Client: The target is a bacterial AlpA family phage regulatory protein.

Target sequence: MNETLVTNQLSGFLRLEQVLQLIPVSKATWWNGCRSGQFPKPYKLAPRVTAWKANDIRQWIERFDSTYPATEI

Starting binder: SRAAEFVIRIARDFVEAAERGQLVPLDRMPREEREIRGIYVGALIRNLQQVLAHAPLSPATREEAERNLRVLQRIYREIMRSLQ

Here is the predicted structure of the unmutated complex.
């Protein structure tokens, strides 16, 4: 049963594929943004395991919504 | 500016992912994820509108951003309808 990446990762770490379903950008855009500080920084959980904290991703989305002066849609 | 370029790029990336079928369809997406996508798409729309209103853009860039804004607005309405 394939629920959702977010539902199955209530609190913890998300791998790149899971992050890109929440914040759909190209891999190039994502990595460039991580390098520049525009996106949350990853953690190396093991030598070949890079992941992002789920809470950092949620906080990023919330801050992105409030970072620029808002106008109504 | 760098902020405007960032917003334009991530809006483009979202629209391209949607058009290429790279996103989980709404009818296979649990309610919680549809809500998160709605929050993100709504934020994208608001930021892109600010860019279009205030940033100096070449005609080609403006046309691209306006097209992507229209697509994002349609996607947003589909998400919101799915949550009602």
């Amino acid at each position: 049963m394939n629920e959702t990446l977010v539902t199955n990762q209530l609190s913890g770490f998300l791998r790149l594929e899971q992050v890109l379903q929440l914040i759909p950008v190209s891999k190039a855009t994502w990595w460039n943004g991580c390098r520049s500080g525009q996106f949350p920084k990853p953690y190396k959980l093991a030598p070949r395991v890079t992941a992002w904290k789920a809470n950092d991703i949620r906080q990023w989305i919330e801050r992105f919504d409030s970072t620029y002066p808002a106008t109504e849609i | 500016s760098r902020a405007a370029e960032f917003v334009i790029r991530i809006a483009r990336d979202f629209v391209e992912a949607a058009e290429r079928g790279q996103l989980v369809p709404l009818d296979r997406m649990p309610r919680e994820e549809r809500e998160i996508r709605g929050i993100y798409v709504g934020a994208l729309i608001r930021n892109l509108q600010q860019v279009l209103a205030h940033a100096p853009l070449s005609p080609a860039t403006r046309e691209e951003a306006e097209r992507n804004l229209r697509v994002l607005q349609r996607i947003y309405r589909e998400i919101m309808r799915s949550l009602q």

Consultant: Every structure and binding effect discussed here is predicted, not measured.

Client: The first variant combines p.Asp13Ile and p.Gln50Tyr. Binder Asp13 touches target Val25 and hydrogen-bonds to Ser26 and Thr29, while binder Gln50 meets target Pro69. Is the pair likely to harm binding?

Consultant: Yes, likely harmful. The binder shifts, with Ile13 against target Pro24 and Tyr50 against target Pro69. Losing the hydrogen bonds may contribute, but neither replacement is isolated.

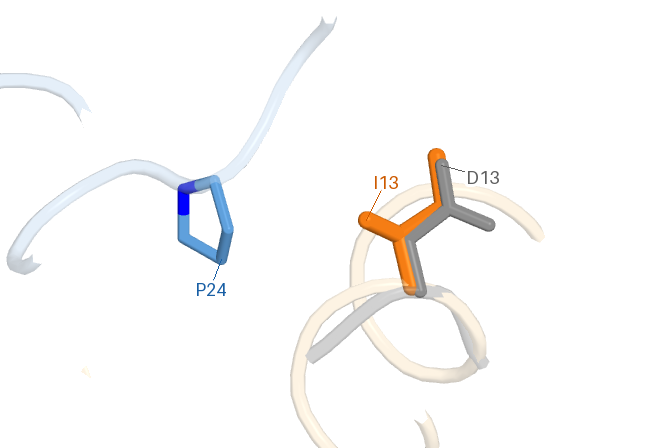
p.Asp13Ile near target Pro24, with the old binder overlaid on the new pose (old side chain gray, new orange, target blue). Each close-up shows one of several predicted models, with close polar atoms joined by dashes; the text counts only contacts that most of the models share.

Client: Does p.Gln50Met, at that same Pro69 contact, bring stronger binding than the start?

Consultant: No, predicted binding is about equal. Met50 finds no lasting partner, suggesting that the glutamine's contact adds little.

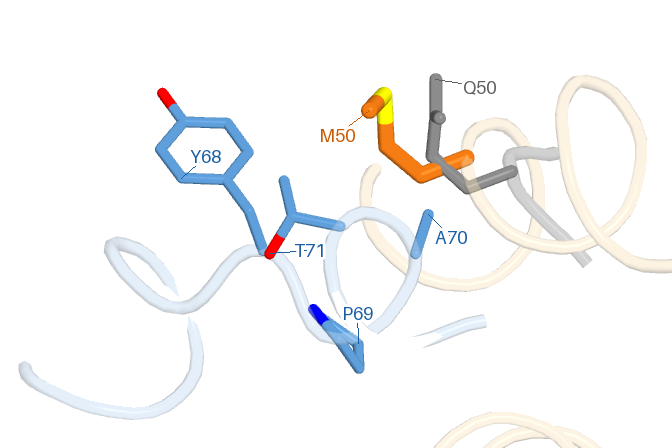
p.Gln50Met near target Tyr68 and Pro69.

Client: What is your best estimate for p.Asp13Ala, which removes the first helix's hydrogen-bonding aspartate?

Consultant: It greatly weakens binding, by this estimate. Alanine still touches target Val25, but the bonds to Ser26 and Thr29 vanish, and a methyl group probably offers too little in return.

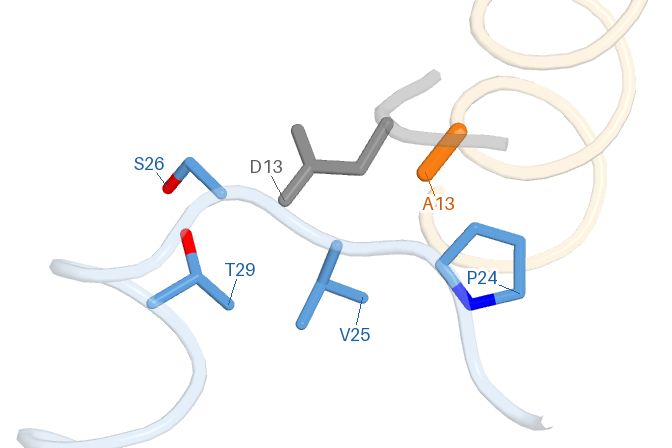
p.Asp13Ala near target Val25, Ser26 and Thr29.

Client: Binder loop residue Leu23 touches target Pro24, and second-helix Ile36 grazes target Leu22 and Ile61. Explain what p.Leu23Met with p.Ile36Val does.

Consultant: It severely impairs predicted binding. Met23 still meets target Pro24, and Val36 rests on target Leu22, so the contacts don't explain the loss.

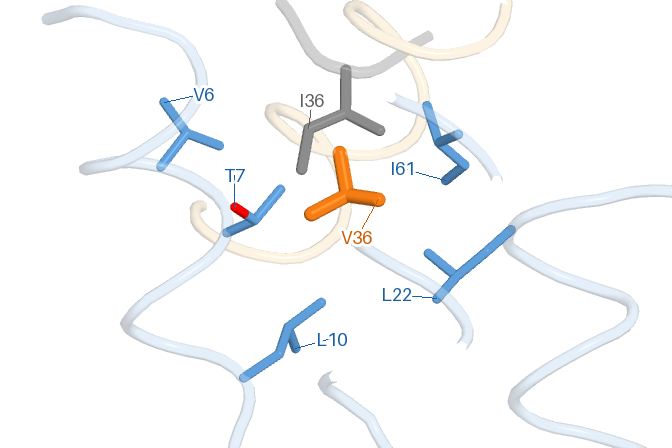
p.Ile36Val near target Leu22 and Ile61.

Client: Phe6, in the binder's first helix, lies against target Gln38, Phe39 and Trp60. Does p.Phe6Arg favour binding or disfavour it?

Consultant: Disfavours it, in the prediction. The binder shifts, and arginine only brushes target Phe64 and Thr67. A charged group probably substitutes poorly for a ring on that largely aromatic patch.

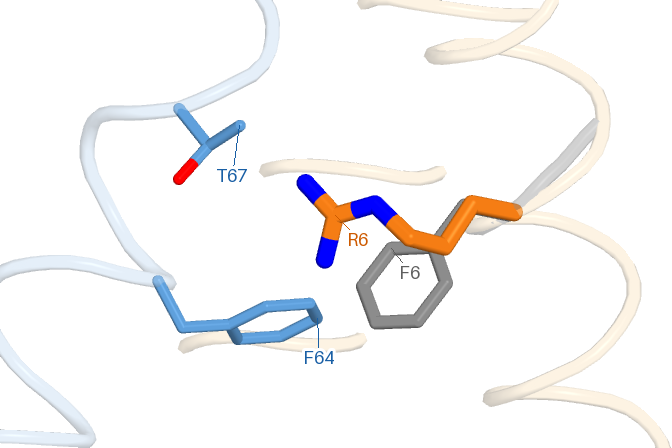
p.Phe6Arg near target Phe64 and Thr67, with the old binder overlaid on the new pose.

Client: Ile39, in the binder's second helix, skims target Ile61 and Asp65. Can you tell me whether p.Ile39Leu damages the interface?

Consultant: No, it likely benefits binding, and this variant replaces the start as the working design. Leu39 only grazes target Ile61, but binder Ile36 now meets target Arg58, and binder Arg37 bonds to target Gln21's backbone. Leucine's different branching may help its neighbours settle.

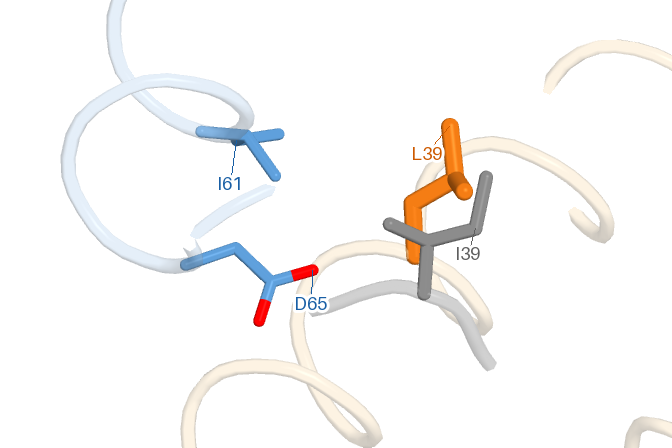
p.Ile39Leu near target Ile61 and Asp65.

Client: Binder Asp13 still touches target Val25 and bonds to Thr29 and the Ser26 backbone. Is p.Asp13Arg likely to be harmful?

Consultant: No, likely beneficial, and it joins the working design. Arginine lightly touches target Pro24, Val25 and Ser26, while binder Glu33 gains contacts with target Leu14 and Gln18. Unlike alanine, a long side chain may offset the lost bonds by seating the binder differently.

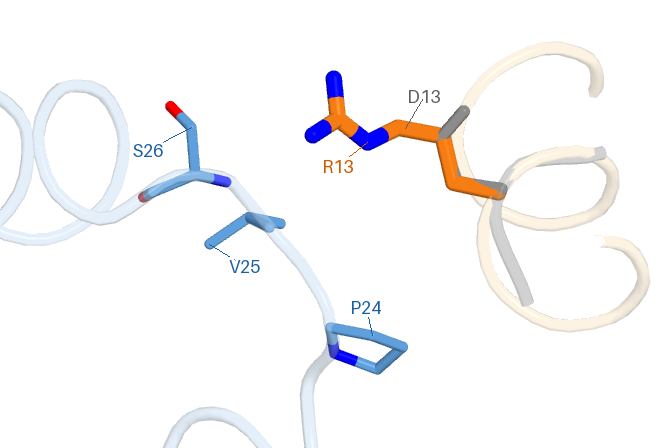
p.Asp13Arg near target Pro24, Val25 and Ser26, with the old binder overlaid on the new pose.

Client: Binder Phe14 rests on target Pro24, and binder Glu33 touches target Leu14 and hydrogen-bonds to Gln18. Does p.Phe14Leu with p.Glu33Gly bring stronger binding?

Consultant: No, predicted binding weakens sharply, and no reliable bound arrangement emerges. Glycine may loosen the second helix, or the missing ring may matter; the effects can't be separated.

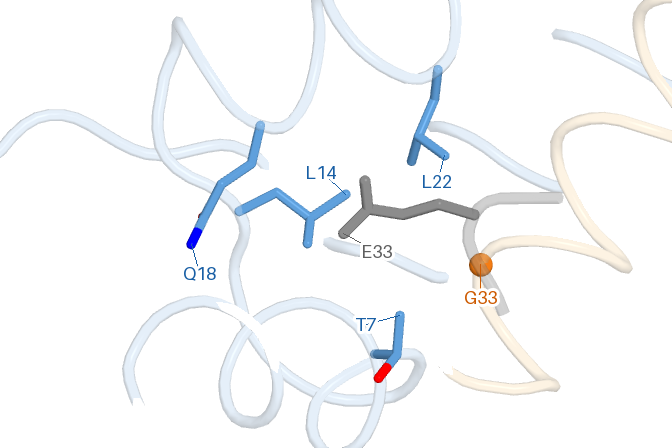
p.Glu33Gly near target Leu14 and Gln18.

Client: Tyr40, in the binder's second helix, nestles among target Ile23, Trp60, Ile61 and Phe64. Would you estimate that p.Tyr40Ile strengthens, weakens or preserves binding?

Consultant: Weakens it greatly, by this estimate. The binder can't be placed with confidence. Isoleucine is probably too short to span the hydrophobic surface that the ring covers.

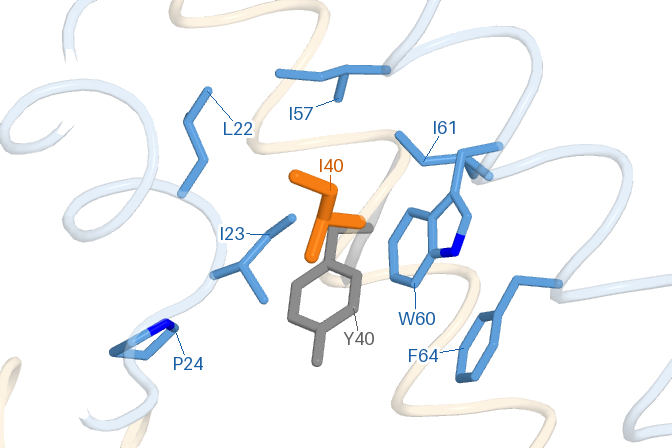
p.Tyr40Ile near target Ile23, Trp60, Ile61 and Phe64.

Client: Binder Ile10 touches target Phe64 from the first helix, while Gln50, in the second, now lacks a steady partner. Explain what p.Ile10Leu with p.Gln50Arg does.

Consultant: It enhances predicted binding, and both enter the working design. Leu10 keeps the Phe64 contact. Arg50 forms a salt bridge with target Asp65 and hydrogen-bonds to the backbones of Asp65 and Tyr68. Arginine's reach and charge plausibly help, though neither replacement can take sole credit.

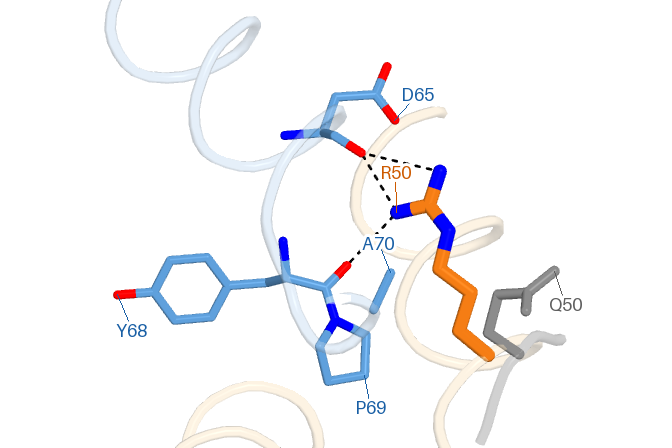
p.Gln50Arg near target Asp65 and Tyr68.

Client: Ala3, early in the binder's first helix, touches target Tyr68 and Glu72. Does p.Ala3Glu favour binding or disfavour it?

Consultant: Neither, the prediction suggests. Glutamate meets target Thr67 instead, and binder Ala4 picks up target Tyr68, perhaps an even trade. The working design keeps alanine.

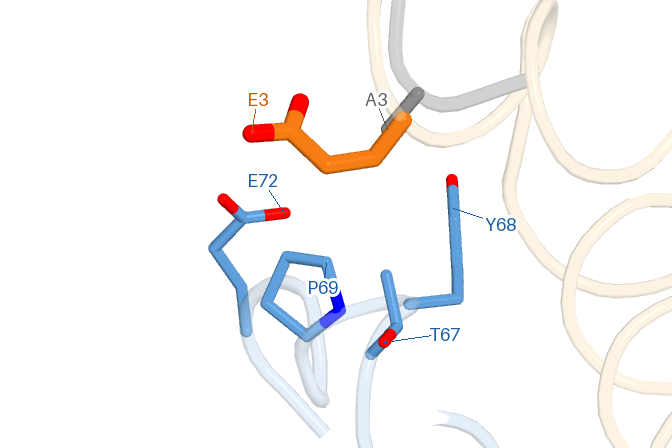
p.Ala3Glu near target Thr67, Tyr68 and Glu72.

Client: Glu32, in the binder's second helix, forms a salt bridge with target Arg58. Does p.Glu32Thr damage the interface?

Consultant: No, binding likely holds. Threonine hardly reaches Arg58, so the bridge may add little, as is common where water competes for the charges. Glu32 stays.

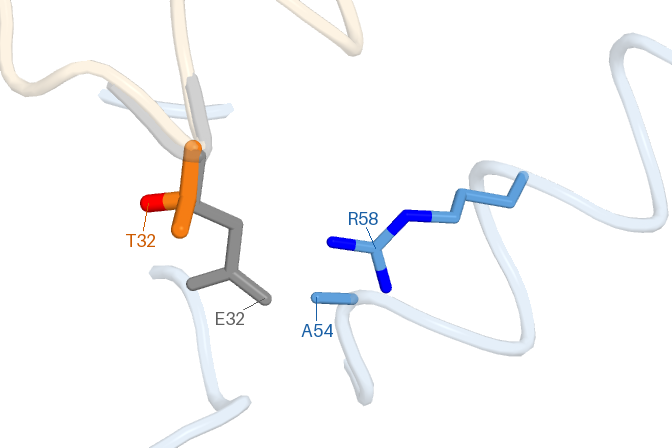
p.Glu32Thr near target Ala54 and Arg58.

Client: Binder Leu23 now skims target Gln21 and Pro24, and binder Ile36 lies against target Leu22 and Arg58. Is p.Leu23Tyr with p.Ile36Leu likely to be harmful?

Consultant: Yes, likely harmful. Leu36 keeps both partners and Tyr23 leans on target Gln21, but binder Val24 loses its packing there and binder Glu32 its salt bridge. Tyrosine may crowd the loop, though either replacement could be responsible.

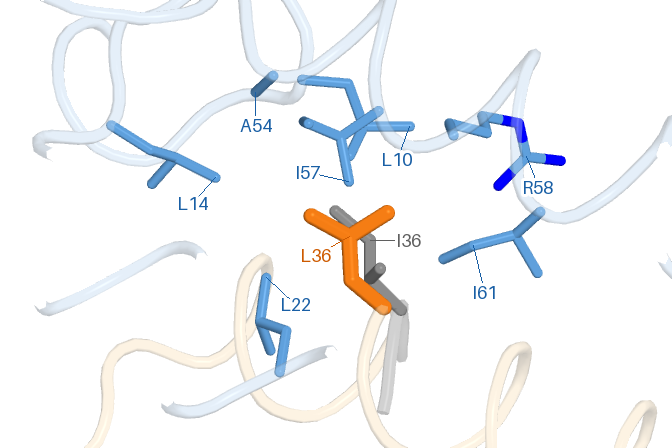
p.Ile36Leu near target Leu22 and Arg58.

Client: Binder Phe6 now touches target Gln38 and Tyr68, and binder Phe14 covers target Pro24. Does p.Phe6Trp with p.Phe14Trp give stronger binding than the working design?

Consultant: No, predicted binding roughly matches it, so both phenylalanines stay. Trp14 still covers Pro24, while Trp6 brushes target Thr29, Gln38 and Phe39. Larger rings seem tolerated together, without gain.

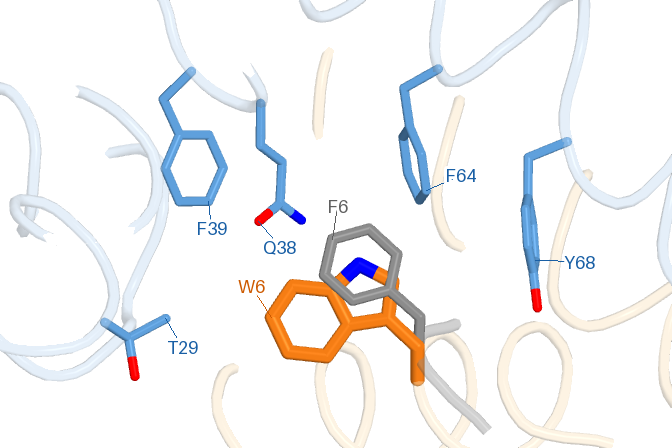
p.Phe6Trp near target Thr29, Gln38 and Phe39.

Client: Val7, in the binder's first helix, contacts target Phe64 and Tyr68. What is your best estimate for p.Val7Leu?

Consultant: It preserves binding, by this estimate. Leucine keeps Tyr68 but loses Phe64, while binder Asn47 gains a hydrogen bond to target Asp65. Gains and losses may cancel, and Val7 stays.

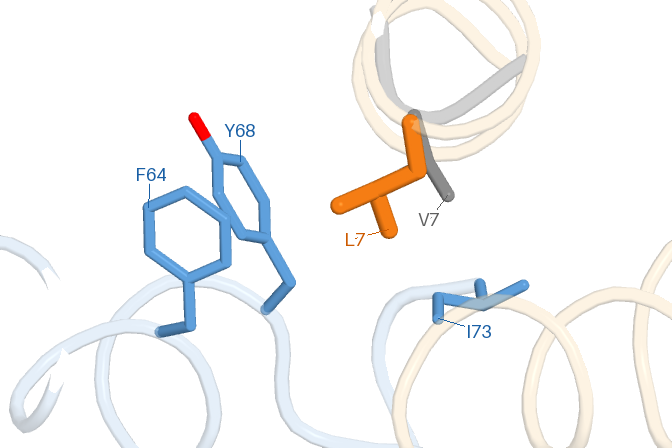
p.Val7Leu near target Phe64 and Tyr68.

Client: Binder Arg13 rests on target Val25, and binder Glu33 still engages target Leu14 and Gln18. Explain what p.Arg13Leu with p.Glu33Ser does.

Consultant: It leaves predicted binding about unchanged, and neither is kept. Leu13 retains the Val25 contact, while Ser33 just grazes target Leu22. Unless opposing effects cancel, neither original charge seems essential.

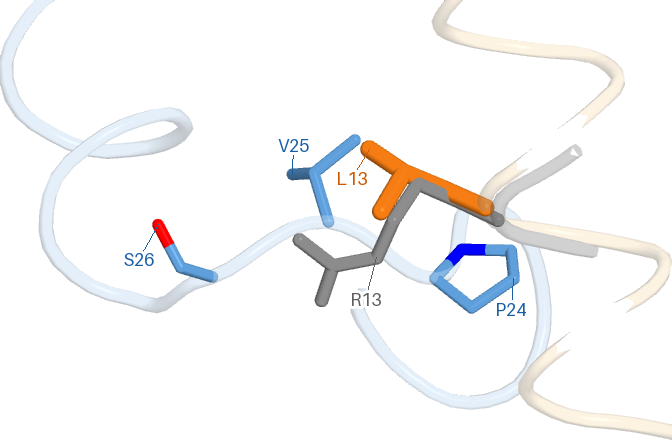
p.Arg13Leu near target Pro24, Val25 and Ser26.

Client: Which design ranks best overall?

Consultant: The one carrying p.Ile10Leu, p.Asp13Arg, p.Ile39Leu and p.Gln50Arg, which is predicted to bind far better than the start.

Its sequence: SRAAEFVIRLARRFVEAAERGQLVPLDRMPREEREIRGLYVGALIRNLQRVLAHAPLSPATREEAERNLRVLQRIYREIMRSLQ

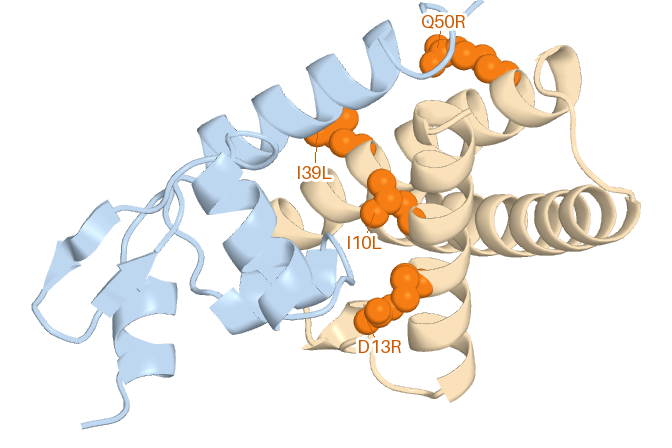
The whole final complex, with the target pale blue, the binder pale orange and side chains that differ from the start as orange spheres.

Client: What does this target want from a binder?

Consultant: The predictions favour a hydrophobic centre, with binder Tyr40 against target Ile23, Trp60, Ile61 and Phe64, and binder Val7, Leu10, Ala43 and Leu44 around that same Phe64. They prefer leucine to isoleucine at binder position 39. Aromatic rings suit positions 6 and 14, though 14 is never changed alone. At position 13, beside target Val25, arginine outranks aspartate, and leucine may also serve.

Around that centre, the favoured design faces target Asp65 with positively charged Arg46 and Arg50, and its loop backbone hydrogen-bonds to target Gln21. Binder positions 3 and 32 look more forgiving.

The predictions argue against isoleucine at 40, arginine at 6, alanine at 13, and the pairings of Ile13 with Tyr50 and Leu14 with Gly33. They also favour keeping binder Leu23 and Ile36, since even a conservative double replacement there carries a large predicted cost.